# A minibinder against UDP-glucose dehydrogenase from Bacteroidota

The surface covered by the starting binder consisted of an exposed β-strand of the target, the loop following it, and an adjoining patch of aliphatic and aromatic side chains. The target was a portion of UDP-glucose dehydrogenase from Bacteroidota, and the binder was an 80-residue miniprotein. Plausible as they may seem, all structures and binding effects here were computed, not measured.

Target sequence: MNKDKIAVIGLGYVGLPLARLFATKFNVVGFDINQSRIEALSNGIDATLEVEEEVLKSVLKTSQNDENGLICSSNLDDIKDCNYYIITVPTPIDKNNRPDLTPLYKSSETVAKVLKKGDIVIYESTVYPPV

Starting binder: SPNVRAFHFQQRPGESFEDYGQRFLDALLAGPEKVAEESKPLSPPAERVEVVIFDYRLTVDIAKNRNIVNTVLRSLEDEQ

The two are predicted to dock like this:
């Protein structure tokens, strides 16, 4: 049994497909501040249509445990025991063609509240969400 | 003594999202040394921020230090 616990921070077009994939091999918490998104995902519904309902449900867990799978949460207490924190939040372009780094700043501040010595933070970088 | 390690795990030119995700998963399964090998380590304070948004490529360059998250915030402010 793998003892690593992974937090995927941001469950948008990139984060959710990664969280689902990682959940096939790890104990994963998908973290997002959007309560409505968390509730829908916990019932297997991805409004972004990136992950099919059957695929998402195949990895969803009903309770926190040490088994592989995915729990979606907006509660910081649910990620404090993770040793990997993967930042996947969007960085939209504002109307002046400049990157809006606010989601990146806020997600980093949130993770900082729970980081412990030896933890690993990974910032992902992609071109497109999955097709 | 490093308190937290931070990495930037980038999709490669020509790599599909599926192949990127699998490579990421494989690195996580192999452990932090493989993650480090596959990643660009966070550099001294970056001169720019780059972020991937559809047909644009923007990247975050992040400086390493004892509190990696506070360094991310400081490095991004220095790019402005």
């Amino acid at each position: 049994m793998n003892k690593d616990k992974i937090a995927v921070i941001g469950l948008g077009y990139v984060g959710l497909p990664l969280a689902r994939l990682f959940a096939t091999k790890f104990n994963v918490v998908g973290f997002d501040i959007n309560q409505s998104r968390i509730e829908a995902l916990s019932n297997g519904i991805d409004a972004t249509l990136e992950v099919e309902e059957e695929v998402l449900k195949s990895v969803l867990k009903t309770s926190q445990n040490d088994e592989n799978g995915l729990i979606c949460s907006s509660n910081l207490d649910d990620i404090k025991d993770c040793n990997y924190y993967i930042i996947t939040v969007p960085t939209p372009i504002d109307k002046n063609n400049r990157p809006d780094l606010t989601p990146l700043y806020k997600s980093s501040e949130t993770v900082a509240k729970v980081l412990k010595k030896g933890d690993i933070v990974i910032y992902e970088s992609t071109v497109y969400p999955p097709v | 003594s490093p308190n937290v390690r931070a990495f930037h795990f980038q999709q490669r030119p020509g790599e599909s999202f599926e192949d990127y995700g699998q490579r990421f998963l494989d690195a996580l399964l192999a452990g932090p040394e493989k993650v480090a090998e596959e990643s660009k380590p966070l550099s001294p304070p970056a001169e720019r921020v780059e972020v991937v948004i559809f047909d644009y490529r923007l990247t975050v360059d992040i400086a390493k230090n004892r509190n990696i998250v506070n360094t991310v915030l400081r490095s991004l402010e220095d790019e402005q």

Binder residues N3, R5, F7, F9 and Q11, in and around strand 1, formed backbone hydrogen bonds along the target from G118 to S125. Binder helix 1 laid F17, F24, L25, L28 and L29 over the patch around target L18, F22 and F26. Each design was made from the running best, initially this binder, and compared with it.

## The end of the paired strand

The comparison of Q11F plus Y20N with the running best gave a large predicted advantage to the running best. Binder Q11, just past strand 1, had hydrogen-bonded to the backbone of target S125 and V127 and rested against T126 and V127, whereas phenylalanine met only E124. On helix 1, N20 lost the tyrosine's contact with target T126. The binder shifted, its F17 leaving target T126 and its I68 reaching L104. The lost hydrogen bonds were a plausible cause, although this design could not separate the substitutions.

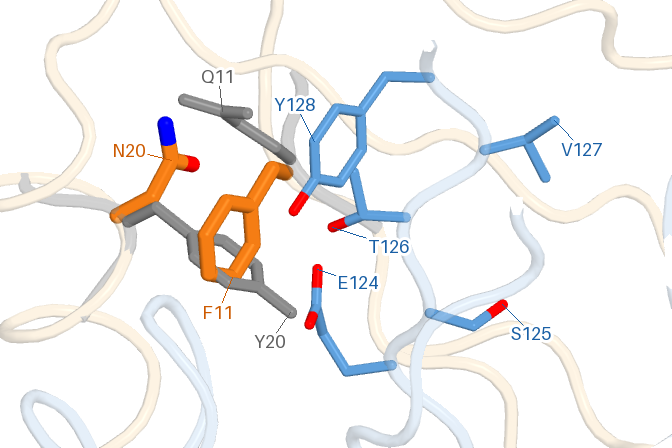
Q11F and Y20N near target E124 to Y128, with old side chains in gray, new ones in orange and target residues in blue. Here and below, any dashes link polar atoms that lie close in one sampled model; the text follows the consensus of the predictions, so the two can differ.

## The binder's sheet and its loops

Introduced into this binder, F54K was a predicted improvement for binding and was carried forward. The loop phenylalanine had leaned on target Y128, while the lysine found no lasting partner in this design. A charged side chain may have suited a loop open to water, but the contacts did not explain the gain.

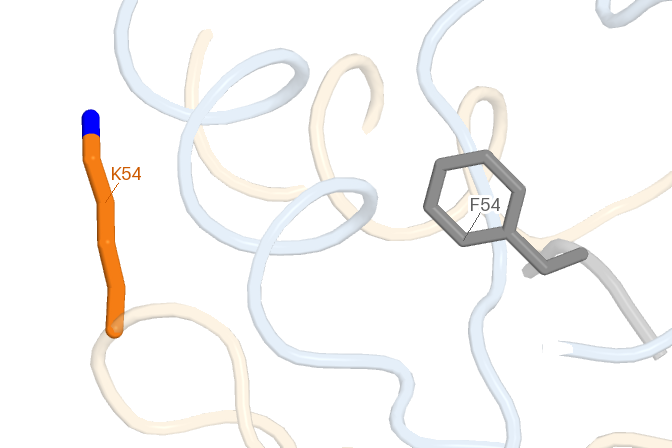
F54K, with the old binder laid onto the new pose and no target residue near enough to draw.

The T71I mutant looked like an improvement in the model and became the running best. Threonine on binder strand 4 had made no stable contact, whereas isoleucine settled against target L104 and Y123. The pose moved too, bringing binder I53 onto target Y105 and S108, and binder Y20 onto target E124. Isoleucine keeps threonine's branching but replaces the hydroxyl with hydrocarbon, which probably suited a site formed by a leucine and an aromatic ring.

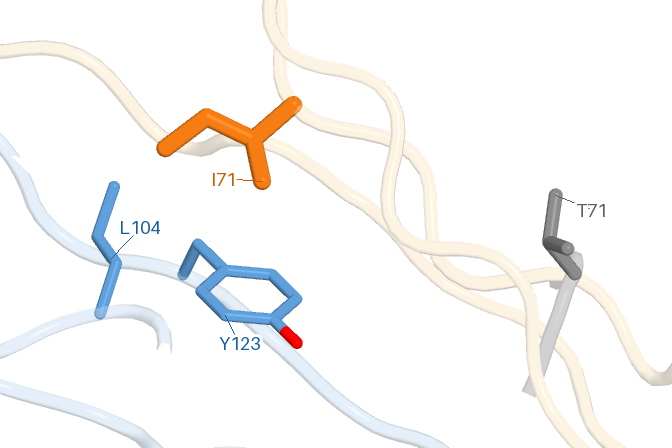
T71I beside target L104 and Y123, with the old binder laid onto the new pose.

From what the model said, V49F likely had no effect on binding. Both valine and phenylalanine at this strand 2 position lay against target L101. The ring found no additional partner, suggesting that valine already supplied what the spot could use, and V49 stayed.

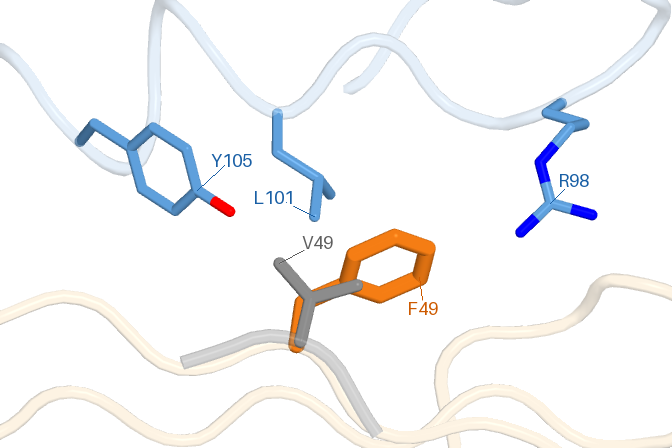
V49F with target R98, L101 and Y105.

## Helix 1 and strand 1

F17W with L28F, set against the running best, was a predicted tie and was not kept. On helix 1, tryptophan retained the contacts of F17 with target P17 and L18 but lost V14. F28 held the leucine's partners, target F22, F26, Y84 and I86, and extended to I6 and I122. A gain at one position may have offset a loss at the other, or neither may have mattered.

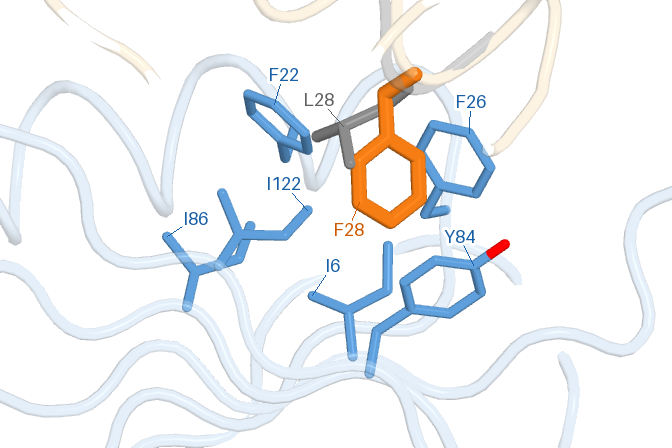
L28F among target I6, F22, F26, Y84, I86 and I122.

Placed in strand 1, Q10K was computed to be a neutral change. Glutamine and lysine alike only grazed target S125, so the added charge apparently had little to act on. The running best retained Q10.

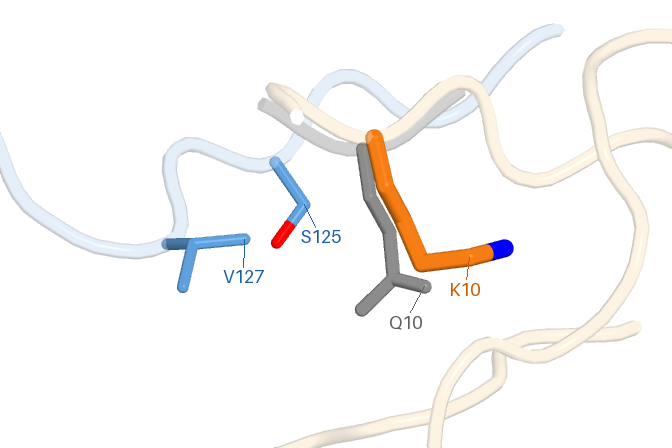
Q10K near target S125 and V127.

The N3E and F7Y double mutant looked like a wash in the prediction and was set aside. Binder N3 had made a backbone hydrogen bond to target G118, while glutamate merely brushed K117, G118 and D119. Y7 behaved like the phenylalanine, lying on target I120 and pairing with V121 and Y123 through its backbone, so its hydroxyl appeared to add little. Elsewhere, binder R5 met target I120, and binder R66 no longer sat near the like charge of target R98.

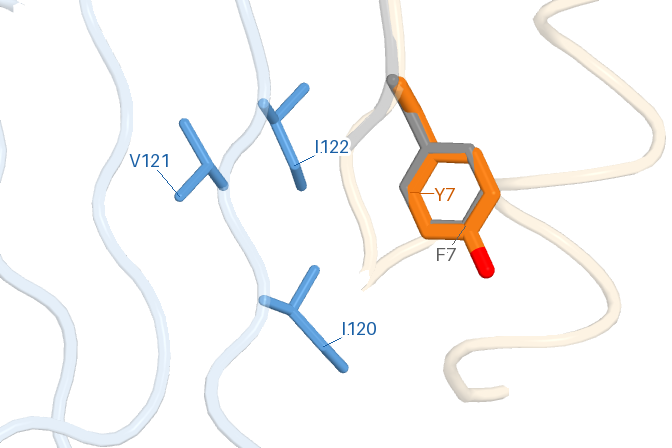
F7Y alongside target I120, V121 and I122.

According to the model, Y20D likely left binding unchanged, and Y20 stayed. The short aspartate on helix 1 gave up the tyrosine's contact with target E124, while binder F7, P13 and N67 picked up target I122, V127 and Y128, respectively. The ring thus seemed dispensable. That pointed toward Q11F as the cause of the earlier large loss, though both the replacement at position 20 and the surrounding design differed.

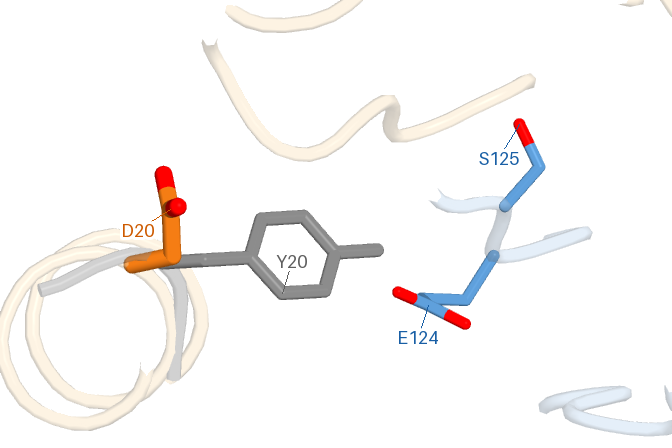
Y20D near target E124 and S125.

## Around the target's V127 loop and L18 helix

L42M versus the running best came out as a tie in predicted binding. Neither leucine nor methionine in this binder loop held a contact with the target, which probably explained the indifference. The substitution was dropped.

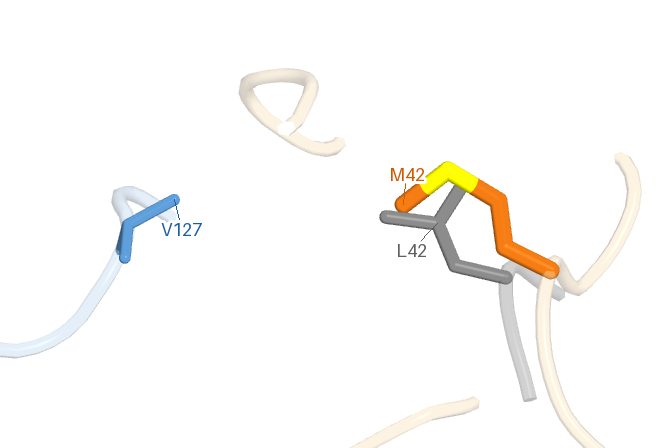
L42M with target V127.

On helix 1, F17M was a neutral change for modelled binding and was not adopted. Phenylalanine had covered target V14, P17 and L18, whereas methionine touched V14 and T126. Binder R66 also ceased to lie close to target R98. Together with the tryptophan design, this suggested that position 17 accepted large nonpolar side chains of several shapes.

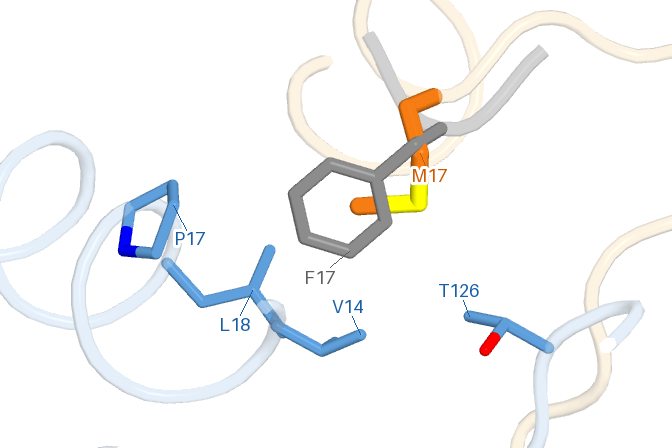
F17M among target V14, P17, L18 and T126.

As modelled, the mutant carrying Y20W and L25F looked no better or worse, and neither substitution was kept. Binder Y20 had contacted target E124, and tryptophan added V14, L18 and T126. F25 simply inherited the leucine's partners, target L21, F22, K25 and F26. Binder H8 gained target E124, but binder F17 lost L18 and binder L28 lost I86. The larger rings seemed to redistribute packing along helix 1 without improving it.

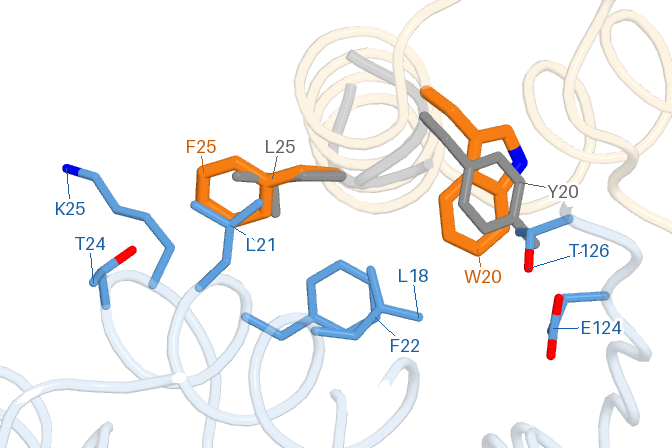
L25F and Y20W with target L18, L21, F22, K25, E124 and T126.

## The target helix around Y105

Going by the model, L58V likely made no difference to binding, so L58 remained. Leucine on binder strand 3 had pressed against target Y105 and Y123, while the shorter valine only skimmed L104, S108 and Y123. Binder R66 also lost a hydrogen bond to the backbone of target N97. The contacts did not explain why these losses were tolerated.

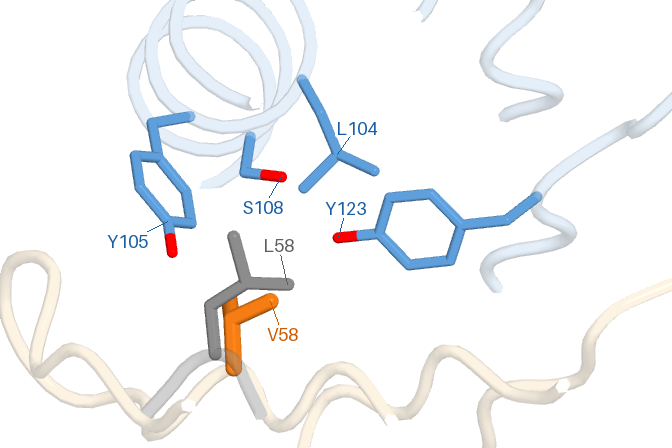
L58V facing target L104, Y105, S108 and Y123.

Between I53T and the running best, the predicted advantage went to the running best. Isoleucine on strand 2 had spanned target Y105, S108 and E109, but threonine reached only Y105. Binder K54 also lost a contact it had by then acquired with target A112. The smaller, more polar side chain probably covered too little of this helix face, and I53 was retained.

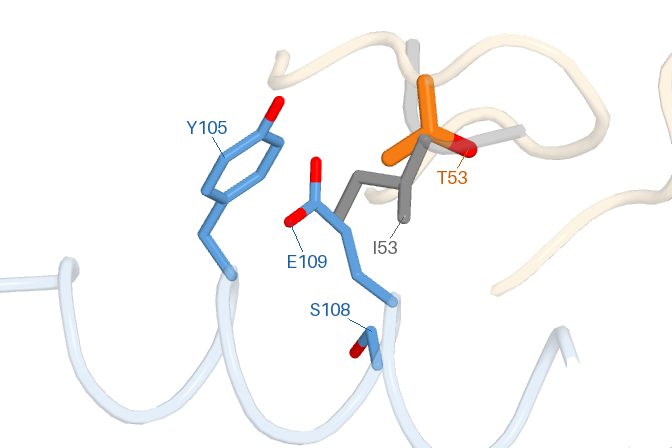
I53T facing target Y105, S108 and E109.

## Along the target strand, from V127 back to G118

Introduced into the loop after strand 1, P13I was neutral for predicted binding. Proline had no persistent target contact, and isoleucine came only to the edge of target V127, presumably burying too little surface to matter. P13 stayed.

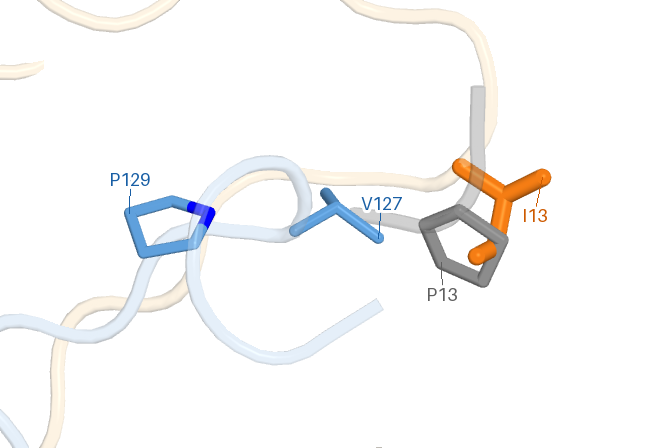
P13I near target V127 and P129.

The A6S and N70D mutant looked like a step forward in the prediction, and both substitutions were carried on. Alanine on strand 1 had lightly touched target V121, and serine was similarly marginal against V121 and Y123. On strand 4, neither asparagine nor aspartate engaged the target steadily. These contacts left the gain unexplained, and neither substitution could be credited alone.

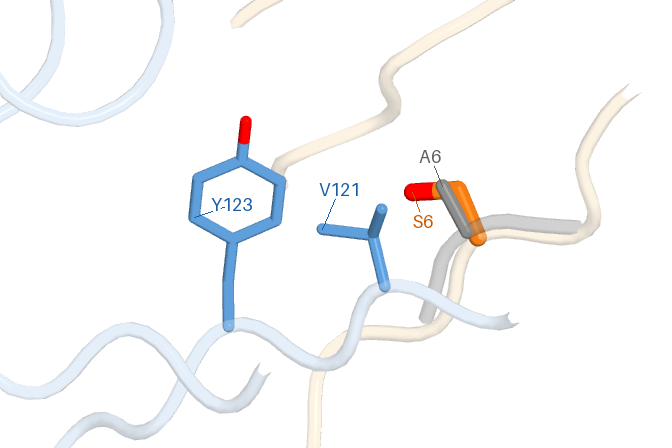
A6S beside target V121 and Y123.

From what the model said, I71T likely diminished binding by a large margin, so I71 stayed. Restoring threonine on strand 4 removed the packing against target L104 and Y123. Binder Q10 gained target S125, but binder E47 lost its salt bridge to target R98, and binder V49 and L28 parted from target L101 and I86, respectively. This mirrored the earlier gain from T71I and suggested that the isoleucine steadied the interface well beyond its own neighbors.

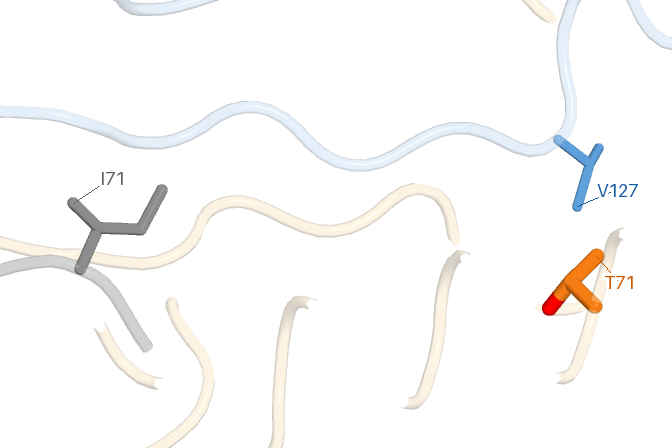
I71T with target V127, the old binder laid onto the new pose.

Y20F plus I71T, weighed against the running best, left the running best far ahead in predicted binding. On helix 1, F20 kept the tyrosine's contact with target T126 but not E124. T71 again lacked the contacts with target L104 and Y123, this time lying against R98 and P99 and hydrogen-bonding to the backbone of N97. Binder E47, V49 and I53 lost target R98, L101 and Y105, respectively. Since I71T alone had been so costly, it was the likelier cause, and its new contacts were apparently no replacement for the hydrophobic ones.

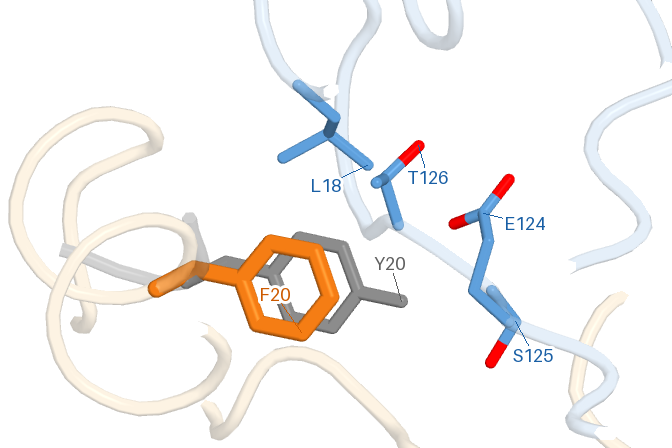
Y20F near target L18, E124, S125 and T126.

Added to strand 1, R5W was a neutral change for computed binding and was not kept. Tryptophan preserved the arginine's backbone hydrogen bonds to target D119 and V121 and added packing against G118 and I120, while binder L58 gained target L104. The position seemed to contribute mainly through its backbone, which either residue could supply.

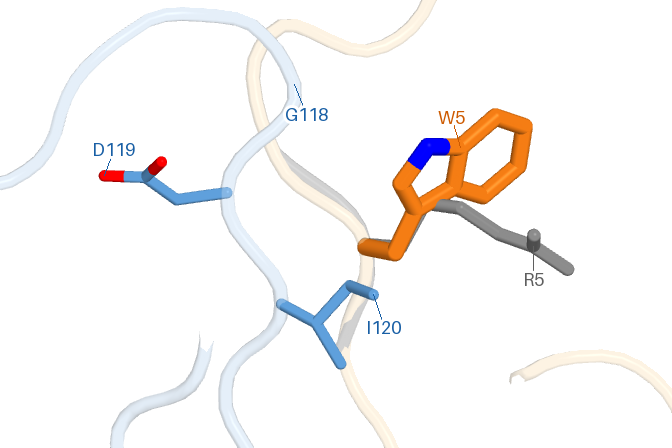
R5W beside target G118, D119 and I120.

## The whole interface

The best design overall carried A6S, F54K, N70D and T71I. It was predicted to bind far better than the starting binder, and its interface was modelled with confidence.

Final binder: SPNVRSFHFQQRPGESFEDYGQRFLDALLAGPEKVAEESKPLSPPAERVEVVIKDYRLTVDIAKNRNIVDIVLRSLEDEQ

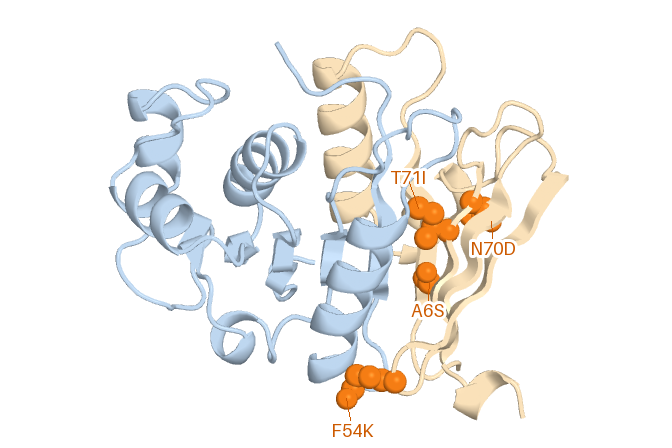
The final complex, with the target in pale blue, the binder in pale orange and side chains that differ from the start as orange spheres.

The predictions favored a binder that paired its backbone with the target from G118 to S125 and covered the nonpolar surfaces on both sides of that strand. The clearest side-chain preference was at binder position 71, where a branched hydrocarbon met target L104 and Y123. Next came isoleucine at position 53, across target Y105, S108 and E109. Glutamine at position 11, with its hydrogen bonds to the target backbone, also appeared worth preserving, although it was never changed alone. Lysine was preferred to phenylalanine at position 54, where it ended up against target A112 and K113, and binder S6 and D70 were favored as a pair for reasons that remained unclear.

On helix 1, hydrophobic F17, F24, L25, L28 and L29 covered the patch around target L18, F22 and F26. Larger side chains at positions 17, 20, 25 and 28, tried in pairs, brought no predicted benefit, and neither did extra bulk at 5 and 49 or substitutions at the peripheral positions 10, 13 and 42. What the predictions argued against was combining Q11F with Y20N, and putting a small polar residue such as threonine at binder position 53 or, above all, 71.